# Antibody mutations at the surface of a DUF3846 domain-containing protein

The surface that this antibody Fv covered on its target, a DUF3846 domain-containing protein, was built around a short β-strand. Loops and helices flanked the strand, presenting a mixture of acidic side chains, exposed backbone and hydrophobic patches.

Target sequence: MKLYEVGCIVKDVQPKNGEKISLEEAQALVDGYVELVHLNDDNILLCDEEGLLKHKPINTLATIQARGLGWKGSYLVGSVLFLKDKEF

Starting Fv: VH: QVQLVQSGAEVKKPGASVKVSCKAFGYKFNLHNIHWVRQAPGQGLEWVGWILPKVGMTRYAQKFQGRVTMTRDTSISTAYMELSRLRSDDTAVYYCARSDIVWPKTLDSWGQGTMVTVSS VL: DIQMTQSPSSVSASVGDRVTIACQASQYIDIHLNWYQQRPGKAPQLLIYAASTLQSGVPSRFSGSGSGTDFTLTINSLQPEDFATYYCQQGLADPLTFGGGTKLEIK

All structures and changes in binding described here were computed, and none was measured. HC and LC denote the antibody's heavy and light chains, each numbered sequentially.

In the starting model, CDR-H3 lay against target Glu35 and His38 on the strand and reached the loop around target Trp71. CDR-H2 covered target Leu23, Val34 and Phe88, while the LC rested on target Leu52 and Leu53. Both chains approached target Glu49. Each mutant was made from, and compared with, the parent sequence, meaning the best design up to that point.

## 1. HC I101F

HC I101F, in CDR-H3, was predicted to leave the stability of the complex about the same and was not kept. Isoleucine had packed against target His38 and shared a backbone-to-backbone hydrogen bond with it. Phenylalanine preserved the packing without that bond, and its larger ring found no new partner.

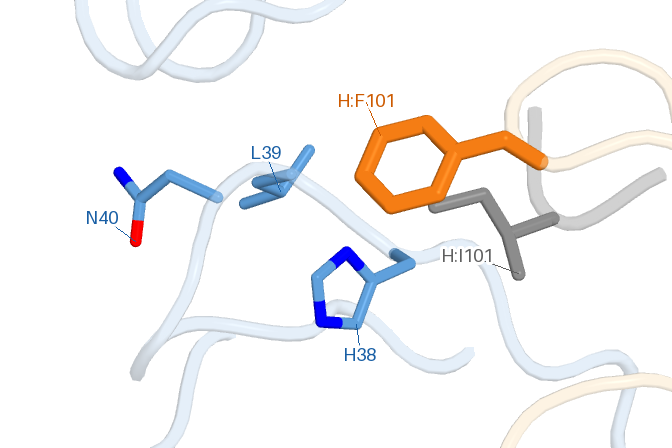
HC I101F beside target His38, Leu39 and Asn40, with the old side chain in gray, the new one in orange and target residues in blue. Dashes in these pictures mark polar contacts in a single prediction; the description keeps to bonds found in a majority of the models.

## 2. HC V102D

HC V102D, at the next position, was predicted to stabilize the complex greatly, and this mutant became the parent sequence. Valine had simply rested against target Trp71. Aspartate packed against both Trp71 and Lys72 and formed a hydrogen bond involving backbone with each. Elsewhere, HC Met57 gained contact with target Tyr33, and HC Trp103 with target Ser74. A short polar side chain probably suited this target loop because it could pair with exposed peptide groups, as valine's side chain could not.

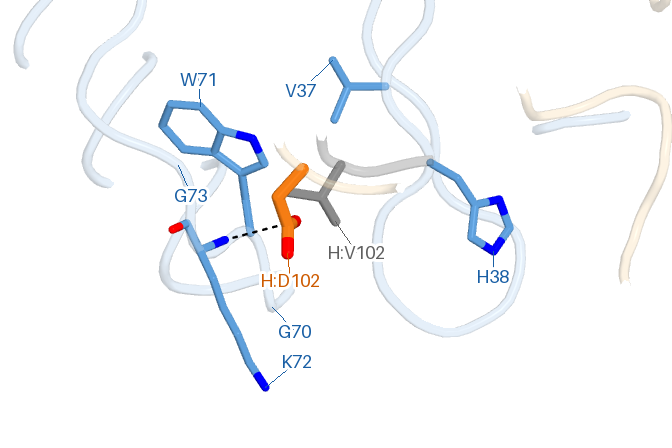
HC V102D with target Val37, His38 and Gly70 through Gly73.

## 3. HC W50Y/L52N

The predicted effect of HC W50Y/L52N, in CDR-H2, was strongly negative, and the parent sequence stood. HC Tyr50 made a hydrogen bond to target Glu49 where tryptophan had packed. HC Asn52 hardly reached target Leu36, which leucine had covered, and HC Met57 lost contact with target Val34. One new hydrogen bond apparently could not repay the lost packing, although the cost could not be assigned to either mutation alone.

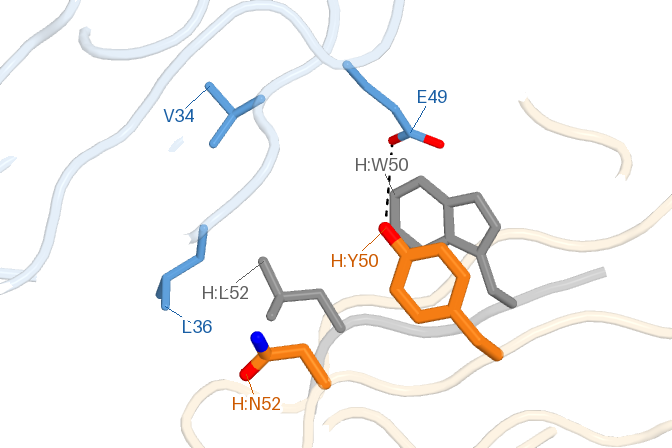
HC W50Y/L52N with target Val34, Leu36 and Glu49.

## 4. HC R59G

The CDR-H2 mutant HC R59G was far inferior by the score and was discarded. Arginine had lain against target Tyr33 while forming salt bridges with target Glu49 and Glu50. Glycine made no lasting contact, and HC Trp50 also came away from Glu49. Arginine seemed well matched to this site, offering a long side chain for the aromatic ring and a positive charge for the two carboxylates.

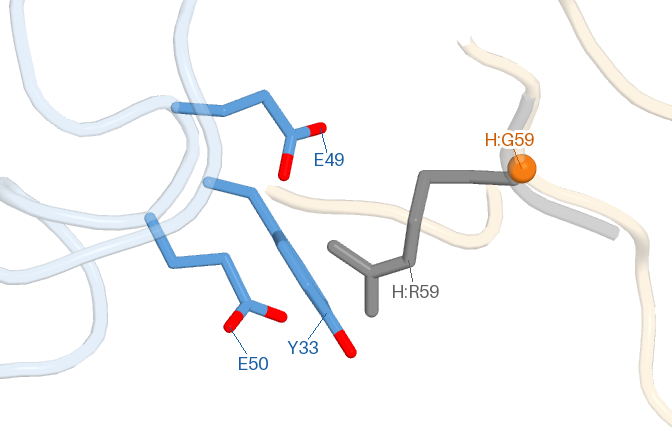
HC R59G with target Tyr33, Glu49 and Glu50.

## 5. HC W103Y

For HC W103Y, in CDR-H3, the predicted effect was neutral, so tryptophan stayed. The indole had covered target Gly73 and Ser74. Tyrosine still lay against Gly73 and made a hydrogen bond to the backbone of Ser74, which suggested an even trade of some packing for a polar contact.

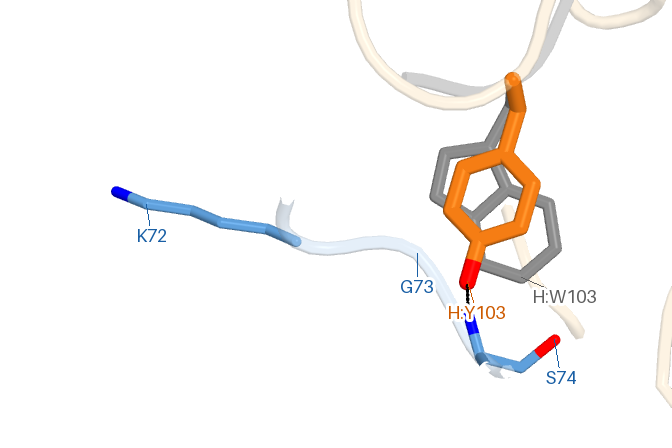
HC W103Y with target Lys72, Gly73 and Ser74.

## 6. HC V55I

HC V55I, in CDR-H2, was level with the parent sequence by the score and was not carried forward. Both side chains sat on the hydrophobic patch formed by target Leu23 and Phe88. The extra carbon reached no new residue, and HC Trp50 lost its contact with target Glu49 at no evident net cost.

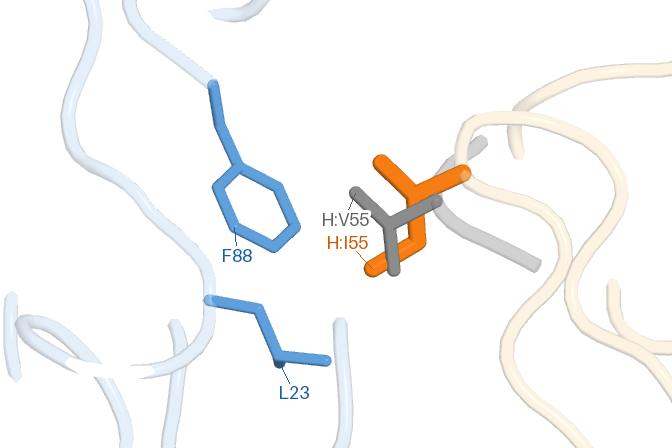
HC V55I with target Leu23 and Phe88.

## 7. HC R59Y/P104I

Spanning CDR-H2 and CDR-H3, HC R59Y/P104I was predicted to destabilize the complex and was dropped. HC Tyr59 stayed against target Tyr33 but gave up the salt bridges to Glu49 and Glu50. HC Ile104 kept proline's contact with target Glu35 and added Val37, while HC Lys105 gained a hydrogen bond to the backbone of target Glu49. Given the result for HC R59G, the lost charge was the likelier cause, though a cost from replacing the rigid proline could not be excluded.

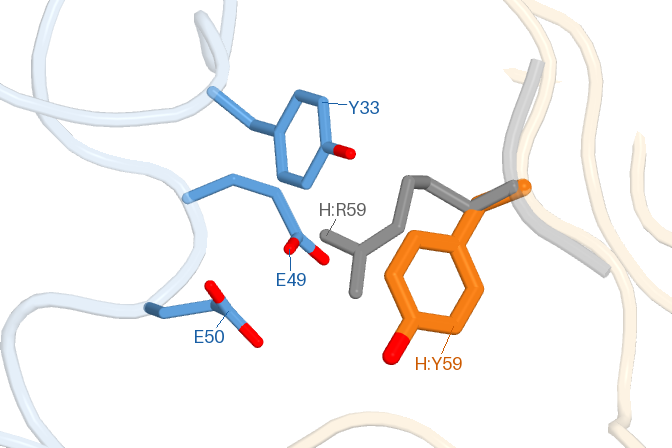
HC R59Y with target Tyr33, Glu49 and Glu50.

## 8. HC L31H/LC D94K

The predicted effect of HC L31H/LC D94K was positive, and both mutations entered the parent sequence. In CDR-H1, leucine had packed against target Leu36 and His38, whereas histidine contacted only His38 and added a hydrogen bond to it. In CDR-L3, aspartate had held a negative charge close to target Glu49, and lysine replaced that pairing with a salt bridge.

Other contacts shifted too. HC Lys28 gained a salt bridge with target Asp41, and HC Lys105 exchanged its salt bridge to Glu49 for a hydrogen bond to that residue's backbone. HC Trp50 and Met57 lost their packing against target Glu49 and Tyr33, respectively. Relief of charge repulsion was a plausible source of the gain, but neither mutation was tested alone.

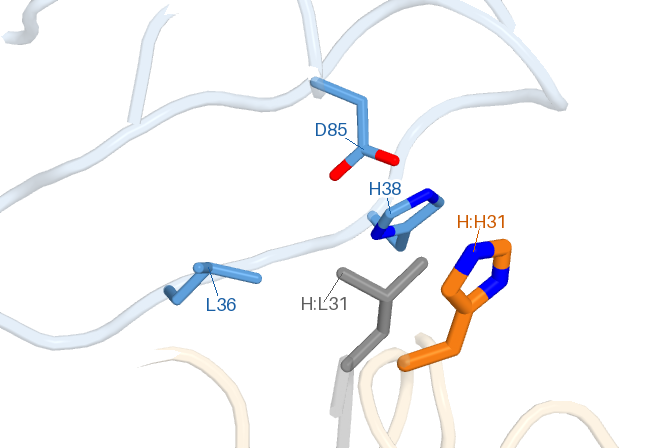
HC L31H with target Leu36, His38 and Asp85.

## 9. HC D102Y

HC D102Y, in CDR-H3, was inferior by the score, and aspartate was retained. Tyrosine still packed against target Trp71 and Lys72, but the hydrogen bonds to those residues gave way to one with the backbone of target Gly70. Taken with the earlier valine, this suggested that aspartate's particular hydrogen bonds mattered more here than hydrophobic bulk.

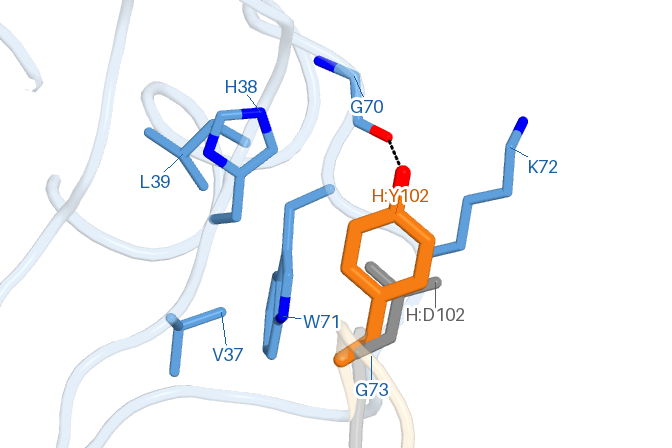
HC D102Y with target Val37 through Leu39 and Gly70 through Gly73.

## 10. LC K94S

LC K94S, in CDR-L3, was predicted to stabilize the complex and gave the new parent sequence. Serine replaced lysine's salt bridge to target Glu49 with a hydrogen bond. At the same time, HC Lys105 recovered its own salt bridge to Glu49, and both it and HC Trp50 packed against that glutamate. LC Lys94 may have been competing for a carboxylate already served by the HC. A small neutral donor could presumably join in without repelling the glutamate or displacing its other partners.

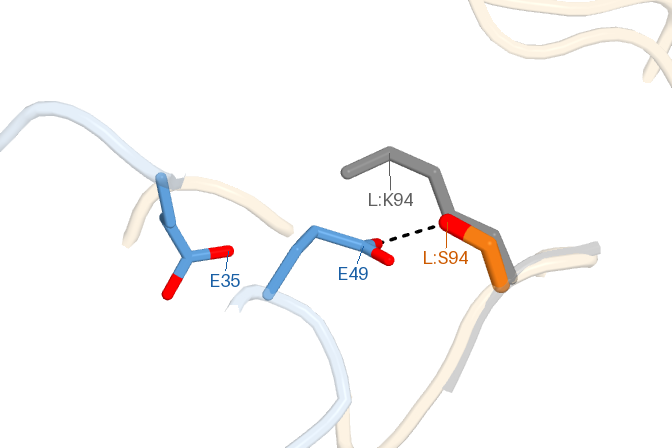
LC K94S with target Glu35 and Glu49.

## 11. HC K105T/LC L92Q

HC K105T/LC L92Q had a strongly negative predicted effect and was rejected. In the parent sequence, HC Lys105 of CDR-H3 bridged target Glu35 and Glu49, while LC Leu92 of CDR-L3 lay against target Leu52 and Leu53. The mutant could not be placed reliably on the target, so its contacts could not be read. Removing a charge between two acids, putting an amide on a hydrophobic patch, or both could have been responsible.

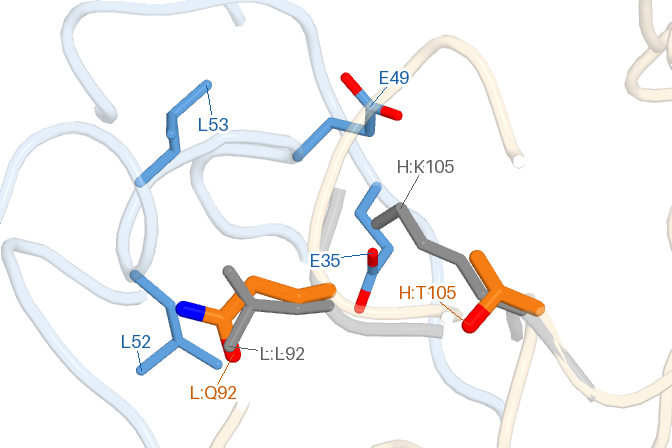
HC K105T/LC L92Q with target Glu35, Glu49, Leu52 and Leu53.

## 12. LC D30E

LC D30E, in CDR-L1, was predicted neither to stabilize nor to destabilize the complex appreciably, and the parent sequence was unchanged. Aspartate had only grazed target Ser74 and Tyr75. The longer glutamate made hydrogen bonds to both and packed against Tyr75. The contacts did not explain why this brought no gain.

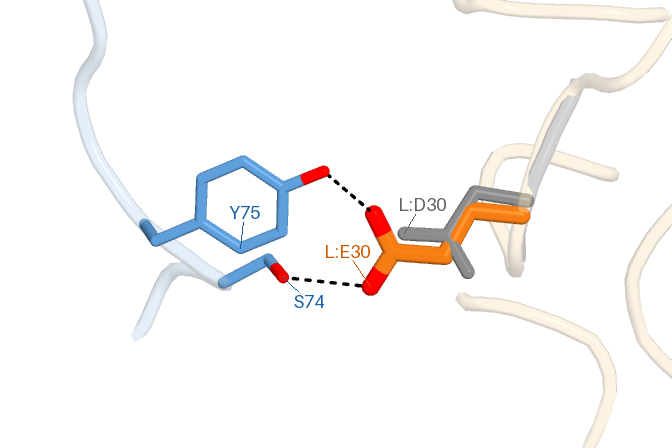
LC D30E with target Ser74 and Tyr75.

## 13. HC L52W/K105R

By the score, HC L52W/K105R was far inferior, and neither mutation was kept. In CDR-H2, tryptophan preserved leucine's contact with target Leu36 and extended to Glu35. In CDR-H3, arginine kept the salt bridge to target Glu35 but lost everything lysine had made with Glu49: the salt bridge, the packing and the hydrogen bond to its backbone. Positive charge alone may not have sufficed without lysine's shape, although the bulky tryptophan could also have disturbed the site.

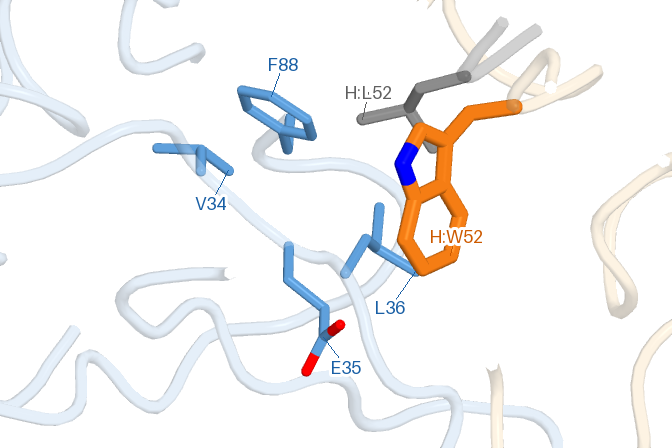
HC L52W with target Val34, Glu35, Leu36 and Phe88.

## 14. HC P104A/LC S94M

HC P104A/LC S94M was predicted to destabilize the complex and was set aside. In CDR-H3, alanine touched target Glu35 as proline had. In CDR-L3, methionine packed against target Glu49 in place of serine's hydrogen bond. The penalty may have come from depriving the carboxylate of a polar partner or from loosening CDR-H3, and this mutant did not separate the two.

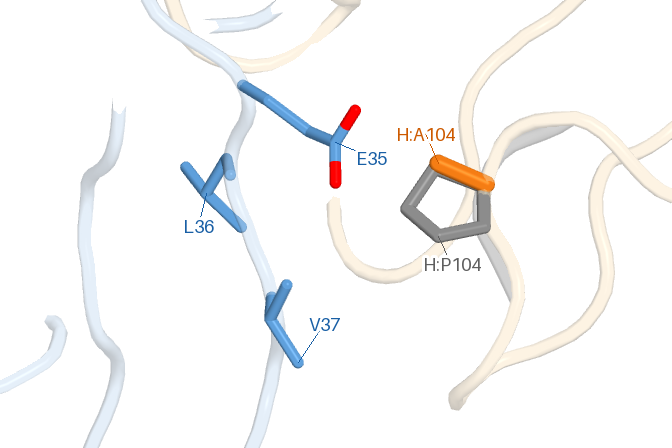
HC P104A with target Glu35, Leu36 and Val37.

## 15. HC D102Y

HC D102Y, now in the parent sequence carrying LC Ser94, again had a negative predicted effect and was not kept. As before, tyrosine retained the packing against target Trp71 and Lys72 but traded the hydrogen bonds with them for one to the Gly70 backbone. The preference for aspartate thus held with either lysine or serine at LC position 94.

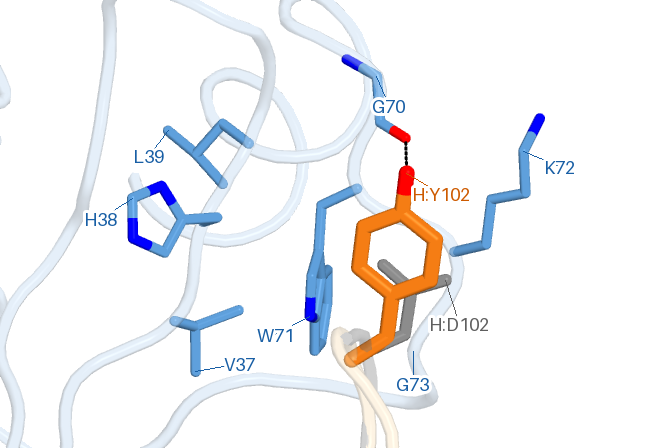
HC D102Y beside target Val37, His38, Leu39 and Gly70 through Gly73.

## 16. HC I101V/P104V

The predicted effect of HC I101V/P104V, both in CDR-H3, was negligible, and the parent sequence stayed. HC Val101 packed against target His38 and HC Val104 against target Glu35, as their predecessors had. Unless opposing effects cancelled, a modest hydrophobic side chain was enough at each position.

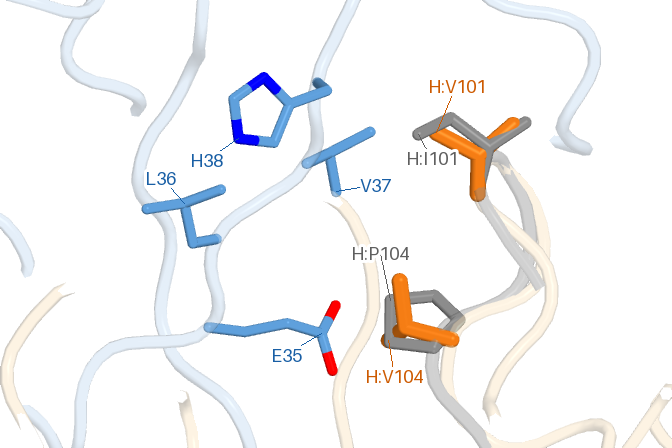
HC I101V/P104V with target Glu35, Leu36, Val37 and His38.

## The final design and what the target favored

The best design carried HC L31H/V102D and LC D94S. It was far superior to the starting Fv by the score, and its interface was predicted with confidence.

Final Fv: VH: QVQLVQSGAEVKKPGASVKVSCKAFGYKFNHHNIHWVRQAPGQGLEWVGWILPKVGMTRYAQKFQGRVTMTRDTSISTAYMELSRLRSDDTAVYYCARSDIDWPKTLDSWGQGTMVTVSS VL: DIQMTQSPSSVSASVGDRVTIACQASQYIDIHLNWYQQRPGKAPQLLIYAASTLQSGVPSRFSGSGSGTDFTLTINSLQPEDFATYYCQQGLASPLTFGGGTKLEIK

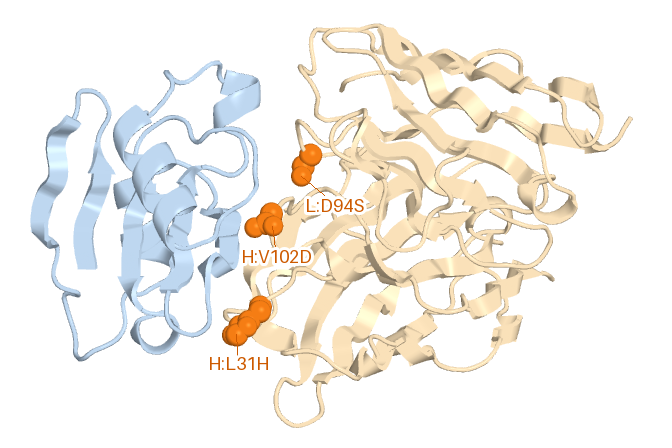
The whole final complex, with the target in pale blue, the Fv in pale orange and the side chains of HC L31H/V102D and LC D94S as orange spheres.

The predictions favored a binder organized around the target's acidic cluster, with HC Arg59 bridging Glu49 and Glu50, and HC Lys105 bridging Glu35 and Glu49. Beside them, LC position 94 did best with serine, a small neutral hydrogen-bond donor. At the target's Trp71 and Lys72, HC Asp102 with its hydrogen bonds was preferred to valine or tyrosine.

Hydrophobic contacts surrounded these polar anchors: HC Leu52 on target Leu36, HC Val55 on target Leu23 and Phe88, and LC Leu92 on target Leu52 and Leu53. HC His31 lay against target His38, though its own contribution was never isolated. HC positions 55, 101, 103 and 104 accepted other hydrophobic or aromatic residues without gain, and LC position 30 accepted a longer acid.

The predictions argued most directly against removing HC Arg59 or Asp102 and against lysine in place of LC Ser94. On the weaker evidence of paired mutations, they also disfavored replacing HC Lys105, altering HC Trp50 and Leu52, making LC Leu92 polar, and placing an acid or methionine at LC position 94.